# Side-chain replacements in a minibinder against WcaA

The binder covers a surface of WcaA, from the Vibrio harveyi group, formed mainly by two stretches of strand, one in the middle of the sequence and one at its C-terminal end. Both mix hydrophobic and charged side chains, and both offer backbone groups with which another strand can pair.

Target sequence: MFKLICRFGFKDRELIFLKSETKDHLLSFSVIDDVFFVNDIVQLNSYHLPEKDKNFITSELGRGSSLLVKTLEDKLTVISYLFYVEAKRLPITELDLLLDSDANYVYGANTIEEYRGRGAFKDNLRFLREKISGAIYIAVDKNNSSSISSINSVMFFKKIFSLKVSSFWFFKKVELKLLK

Starting design, a minibinder of 93 residues: MSEEDIKKAKVKIKYNGEEILEFELKFLKEGKETYLIVTVTDEDGEPVEVEIFVILEDGKVKIWPLEIESDKVKVKVKVDDNNEIEIDIEELE

In silico complex, binder last:
């Protein structure tokens, strides 16, 4: 499953953080007419996607996250989705990241297996960048090279740092790599 | 322990004068050391690693070292009476 793994609280894994800066508000992409916001469960039920995915989405919407879906040409068959949330503060177990006041955090992205390789995740990211003005953050396990490659391919994210938090009985280690 | 009882220290990291990262360290237990390891890597270069020790003692954050210089970077660390930490990293040419 092509899923961003950092929801919160990941210990002992190195996470690469990528950022798209505020105010590239006139990024001119091709018209994207098969990506939609999904605001609630009733709306979600009108789409075709596996029951497991619907259950996961229902849980995350209940936590206050926003959802984008990309469909086939029928505008009903979901092939890819992602969540985002306004996030001035990201709790990572023993520290809280403090993000820009206008930041959004993208997570939980998944492309249905039979539809992988079609650029669906890229279209969701492009649609999101066009529709929101604030900074956008994504965190990916450093070993997830396919996710990192996909995010880089949209050309408006930059790696900014990596973070690894380890906790022991008597000390905590915070490893921060600044990426220029 | 409630959230109100947890001691916290805000950390700001600047790189070449620009703030790039802000976070709060949480201290669930006094006397537990935090090893903050900051690595600066350019696109082509070898990493420069800076190790900073942070401890909560008697309600105050203590941090060491306050200044580090290598052939590639200079790092200055400040802590105020509000337990706010600033780490200022400047590249040396």
């Amino acid at each position: 499953m092509f899923k961003l793994i950092c929801r919160f609280g990941f210990k002992d894994r190195e996470l690469i953080f990528l950022k798209s800066e505020t105010k590239d508000h006139l990024l001119s992409f091709s018209v994207i007419d098969d990506v939609f916001f999904v605001n609630d469960i009733v709306q979600l039920n009108s789409y075709h996607l596996p029951e497991k995915d619907k259950n996961f989405i229902t849980s995350e919407l209940g936590r206050g996250s926003s959802l984008l879906v990309k469909t086939l040409e029928d505008k009903l068959t979901v092939i890819s989705y992602l969540f985002y949330v306004e996030a001035k503060r990201l709790p990572i177990t023993e520290l809280d990241l403090l993000l820009d006041s206008d930041a959004n955090y993208v997570y939980g992205a998944n492309t249905i297996e039979e539809y992988r390789g079609r650029g669906a995740f890229k279209d969701n990211l492009r649609f999101l960048r066009e529709k929101i003005s604030g900074a956008i953050y994504i965190a990916v396990d450093k070993n997830n090279s396919s996710s990192i490659s996909s995010i880089n391919s949209v050309m408006f994210f930059k790696k900014i740092f990596s973070l690894k938090v380890s906790s022991f009985w008597f000390f905590k280690k915070v490893e921060l790599k600044l990426l220029k | 322990m409630s959230e109100e009882d947890i001691k916290k220290a805000k950390v700001k990291i600047k790189y070449n004068g620009e703030e790039i990262l802000e976070f709060e360290l949480k201290f669930l237990k006094e006397g537990k050391e935090t090893y903050l390891i900051v690595t600066v890597t350019d696109e082509d270069g070898e990493p420069v690693e800076v190790e900073i020790f942070v401890i909560l003692e008697d309600g105050k954050v203590k941090i060491w070292p306050l200044e580090i210089e290598s052939d590639k970077v200079k790092v200055k660390v400040k802590v105020d009476d509000n337990n706010e930490i600033e780490i200022d990293i400047e590249e040396l040419e």

In the starting complex, the binder's second strand pairs with target E94, D96 and L98, and its third with target K172, V174, L176 and L178. All structures and changes in binding described here come from computation, and none has been measured. Each replacement is made in the binder, on the running best, and is judged against it.

## I20V

With I20V, predicted binding is stronger than for the starting design. Position 20, in the second strand, rests against target L178 as either isoleucine or valine. Both are β-branched, hydrophobic and suited to a strand beside a leucine. The smaller valine may fit more easily, although the unchanged contact does not explain the gain. This design becomes the running best.

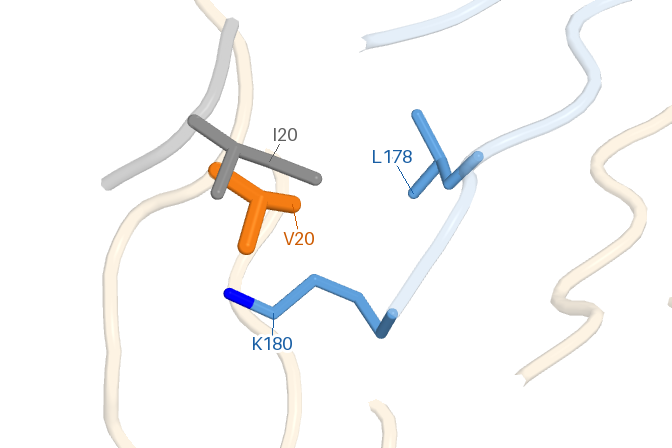
I20V near target L178 and K180, with the old side chain in gray, the new one in orange and target residues in blue. Throughout, dashed lines are the polar contacts of just the one model drawn; the text follows the consensus of the predictions, so the two can differ.

## E43K

E43K is also expected to help. The loop glutamate only grazes target K180, and the lysine makes no lasting contact. Elsewhere, binder K8 gains a salt bridge to target D96 and binder K26 meets target L95, while binder L28 leaves target E94. Any benefit of the charge reversal therefore appears indirect. K43 joins V20 in the running best.

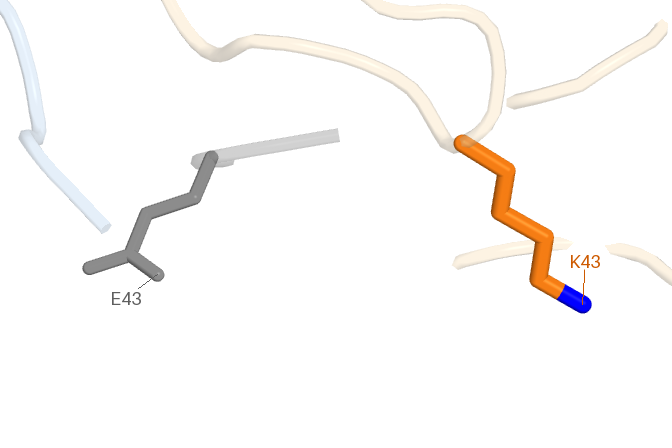
E43K, with the old binder laid onto the new pose and no target residue close enough to be drawn.

## K26Y

K26Y leaves predicted binding essentially unchanged. In the second strand, the lysine forms a salt bridge with target D96 and touches target L95. Tyrosine gives up both but hydrogen-bonds to D96 and retains the backbone bonds to target E94 and K172. A neutral donor seems an adequate partner for the aspartate. The running best keeps K26.

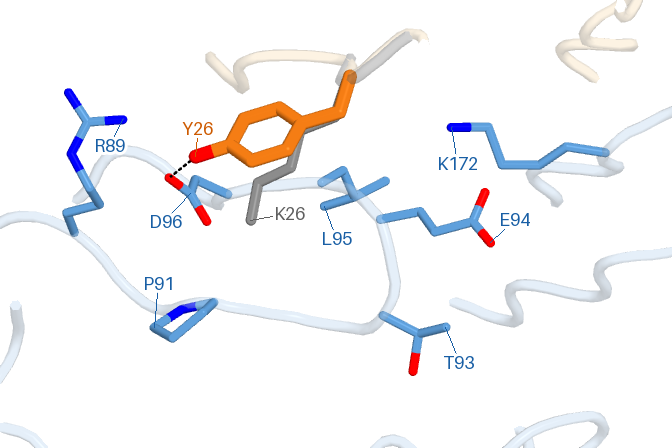
K26Y among target R89, E94, L95, D96 and K172.

## K8H

By the model, K8H makes the binder neither more nor less likely to bind. This first-strand lysine is attracted to target D96 but also lies near the like charge of target R89, whereas histidine has no steady partner. Losing an attraction and a repulsion together may cancel out. K8 stays.

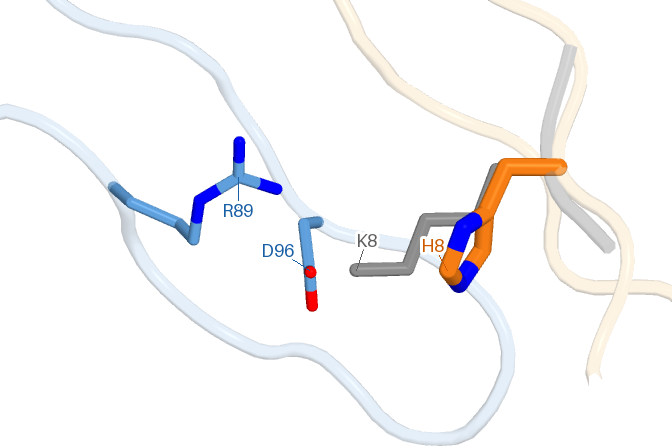
K8H beside target R89 and D96.

## E22N

No appreciable change in binding is predicted for E22N. Glutamate and asparagine both lie against target L98 and pair with its backbone from the second strand. Main-chain hydrogen bonds need no side-chain charge, which probably explains the tolerance. The replacement is not carried forward.

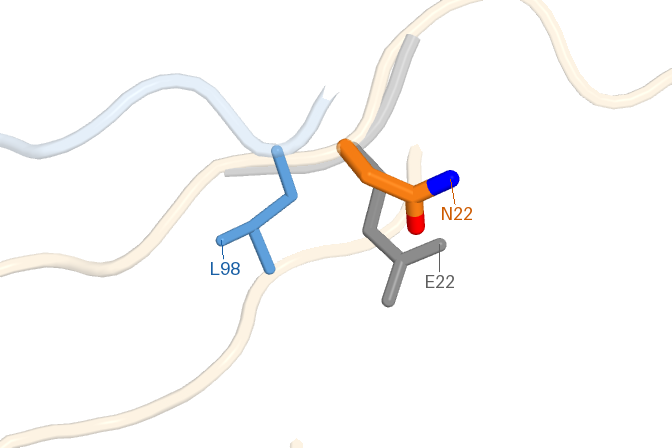
E22N next to target L98.

## I37V

The I37V design is about as likely to bind as the running best, by the model. From the third strand, isoleucine touches target K173 and E175. The shorter valine reaches only E175 but preserves the backbone pairing with target V174 and L176, suggesting that the K173 contact adds little. I37 is retained.

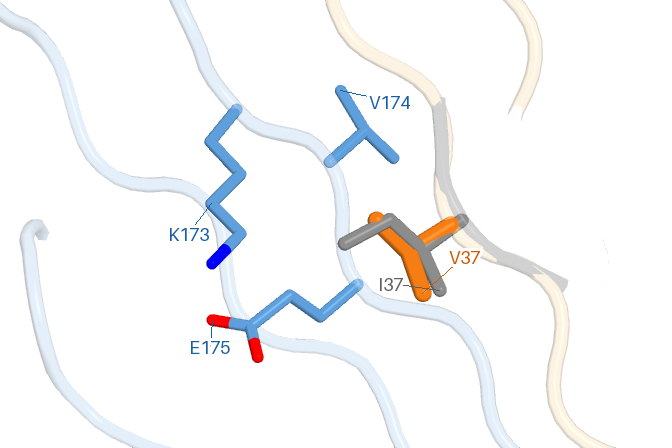
I37V facing target K173, V174 and E175.

## E24D, Y35F and L36F

Together, E24D, Y35F and L36F make predicted binding much weaker. In the second strand, D24 keeps the salt bridge to target R89 but no longer reaches target L98. In the third, F35 lacks the tyrosine hydroxyl and touches target F171 instead of K173, while F36 meets target V174 as the leucine did. Binder K26 also loses its backbone hydrogen bond to target K172, and binder K10 its contact with L98.

The larger ring at 36 may crowd the paired strands, and aspartate generally favors strands less than glutamate does. Neither explanation is tested alone, so no single replacement can be blamed. All three are discarded.

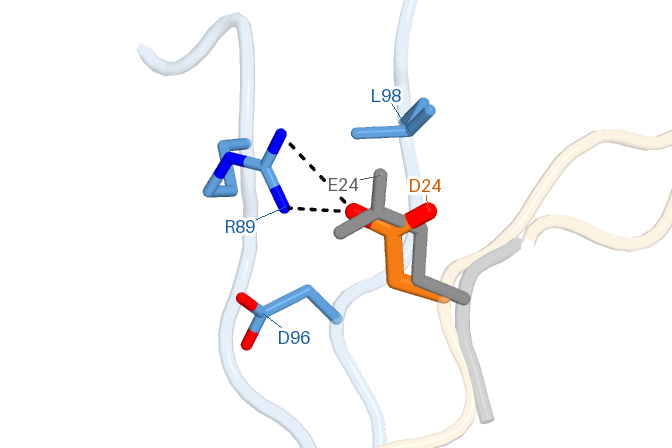
E24D, one of this design's replacements, with target R89, D96 and L98.

## K32E, V61I and K74D

The design combining K32E, V61I and K74D is more likely to bind, by the model. In the third strand, K32 hydrogen-bonds to target S167 and the backbone of F168, and lies against target F170 and F171. Glutamate trades these contacts for a salt bridge with target K172. Positions 61 and 74, in the fifth and sixth strands, have no steady target contact before or after.

An acid plausibly suits this lysine-rich stretch of the target, but the gain belongs to the three replacements jointly. It comes despite the loss of the salt bridge between binder K8 and target D96. All three enter the running best.

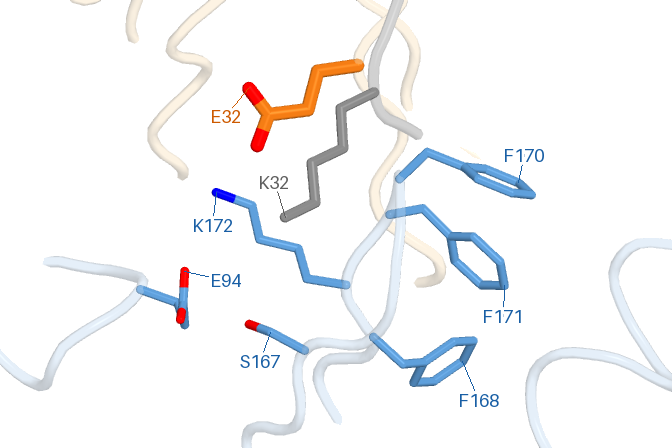
K32E with target S167, F168, F170, F171 and K172.

## F23L

F23L is expected neither to help nor to hurt. The second-strand phenylalanine sits among target L95, L97 and L176, of which leucine reaches only L97. Binder E33 meanwhile gains a backbone bond to target F170, and binder Y35 meets target F171. These contacts may compensate, or a smaller hydrophobic residue may simply suffice. F23 remains.

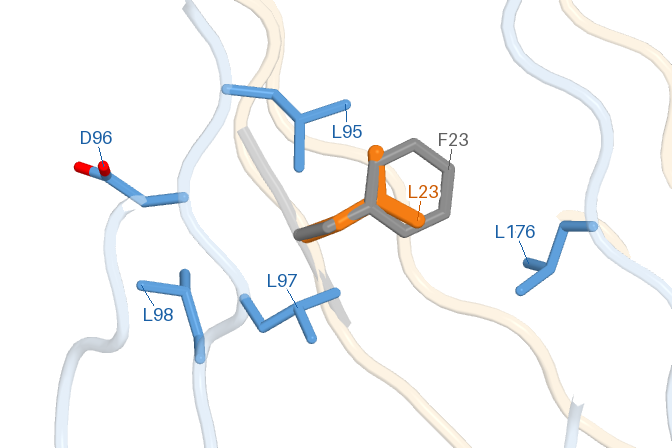
F23L among target L95, L97, L98 and L176.

## T39S

Predicted binding holds steady with T39S. Lacking threonine's methyl group, serine loses contact with target K177, yet the third strand still pairs with target L176 and L178. The backbone seems to matter more here than the side chain. The running best is unchanged.

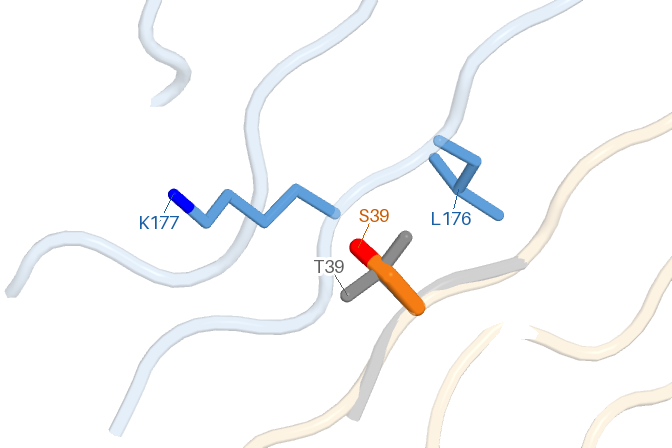
T39S beside target L176 and K177.

## T39E

T39E likewise has little effect on predicted binding. Glutamate keeps the threonine's backbone bonds and its contact with target K177, but forms no salt bridge with that lysine. Placing opposite charges side by side evidently does not guarantee a gain. T39 stays.

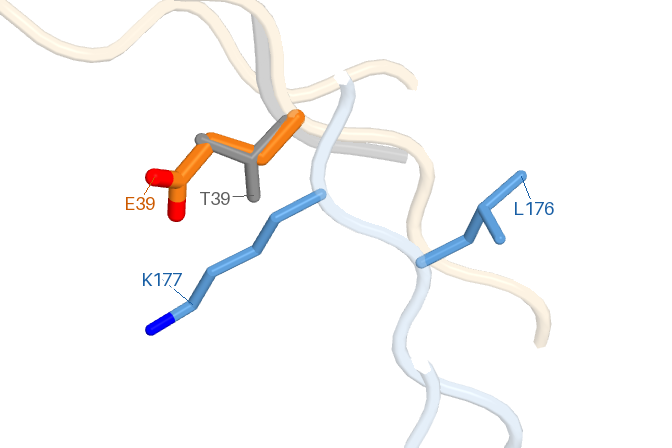
T39E beside target L176 and K177.

## E51Y

With E51Y, the binder is about equally likely to bind, by the model. Neither residue at this fourth-strand position engages the target steadily, so the aromatic ring adds no direct interaction. Small contact shifts elsewhere bring no net benefit, and E51 is kept.

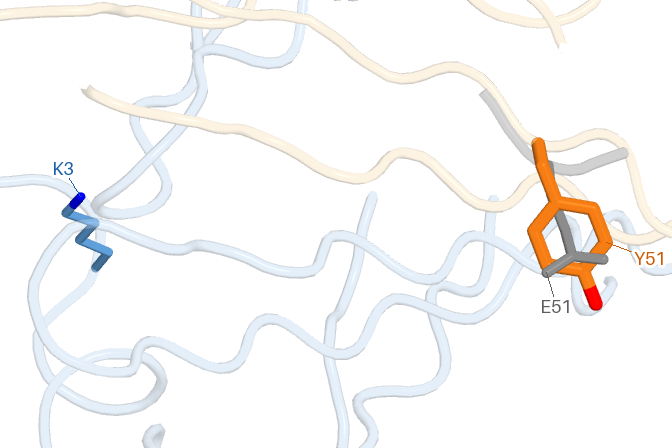
E51Y with target K3.

## L66H

L66H is expected to make no real difference. This loop position has no persistent target contact as leucine or histidine, which probably makes its polarity unimportant to the interface. The replacement is not adopted.

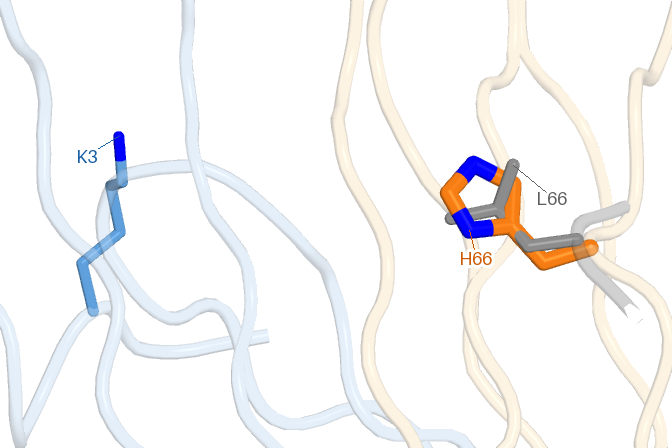
L66H with target K3.

## K26Q

Predicted binding stays level with K26Q. Glutamine exchanges the salt bridge to target D96 for a hydrogen bond, loses contact with target L95 and keeps the backbone bond to target K172. As with tyrosine, an uncharged donor appears sufficient. K26 is retained.

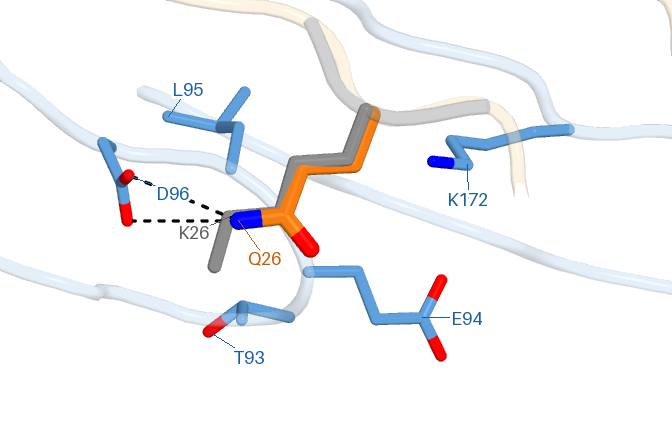
K26Q among target E94, L95, D96 and K172.

## I37V revisited

Made on the current running best, I37V again leaves predicted binding much as it was. This time valine loses the contact with target E175, while the backbone bonds to target V174 and L176 persist. That side-chain contact also seems dispensable, and I37 stays.

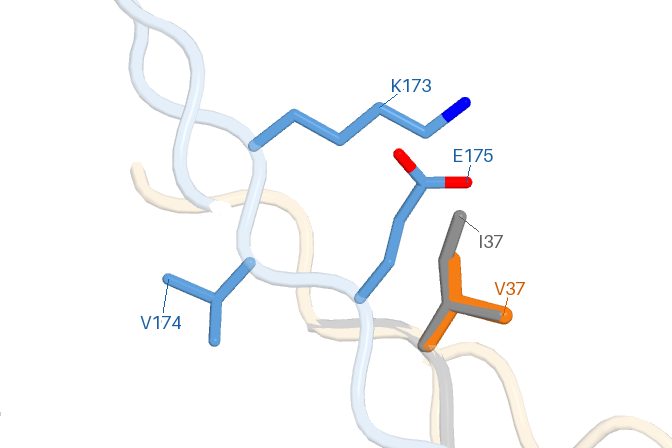
I37V in the current background, facing target K173, V174 and E175.

## I37L

I37L is expected to be neutral as well. Leucine preserves both the backbone pairing and the contact with target E175, suggesting that β-branching is not required here. The replacement is not carried forward.

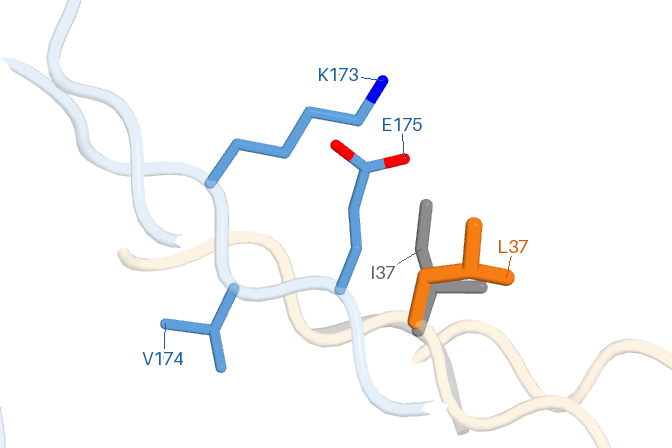
I37L facing target K173, V174 and E175.

## The complex and its interface

The best design overall carries I20V, K32E, E43K, V61I and K74D. Its modelled interface is confident, and its predicted binding is much stronger than that of the starting design.

Final sequence: MSEEDIKKAKVKIKYNGEEVLEFELKFLKEGEETYLIVTVTDKDGEPVEVEIFVILEDGKIKIWPLEIESDKVDVKVKVDDNNEIEIDIEELE

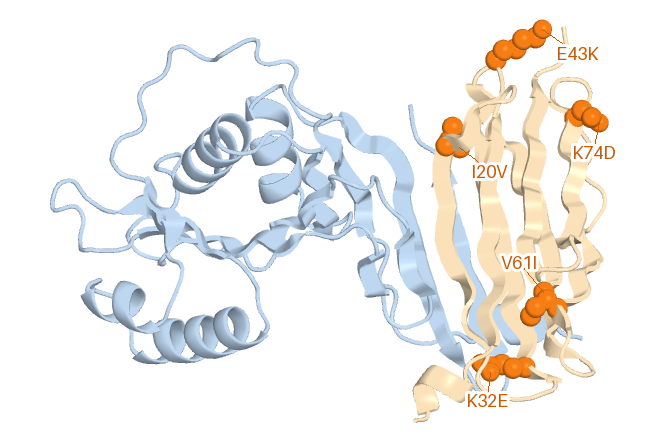
The whole final complex, with the target in pale blue, the binder in pale orange and side chains that differ from the start as orange spheres.

The predictions favor a binder that pairs with both target strands: binder positions 22 and 24 with target L98 and D96, and binder 33, 35, 37 and 39 with target K172, V174, L176 and L178. Side chains on these strands have some latitude, with glutamate or asparagine accepted at 22, isoleucine, valine or leucine at 37, and threonine, serine or glutamate at 39.

Hydrophobic residues at binder 21, 23, 25, 36, 38 and 40 cover target L95, L97, F161, V174, L176 and L178. Of these, only 23 is varied alone, and it accepts leucine as well as phenylalanine. Valine is preferred to isoleucine at 20, and lysine to glutamate at 43, though neither holds a steady contact in the final complex.

Among polar positions, the modelled interface places an acid at binder 24 against target R89 and a hydrogen-bond donor, charged or neutral, at 26 against target D96. It also favors an acid at 32 against target K172, with the caveat that K32E is tested only alongside V61I and K74D. The predictions argue against combining E24D, Y35F and L36F in the paired strands, and give no reason to pursue the replacements tried at 8, 51 and 66.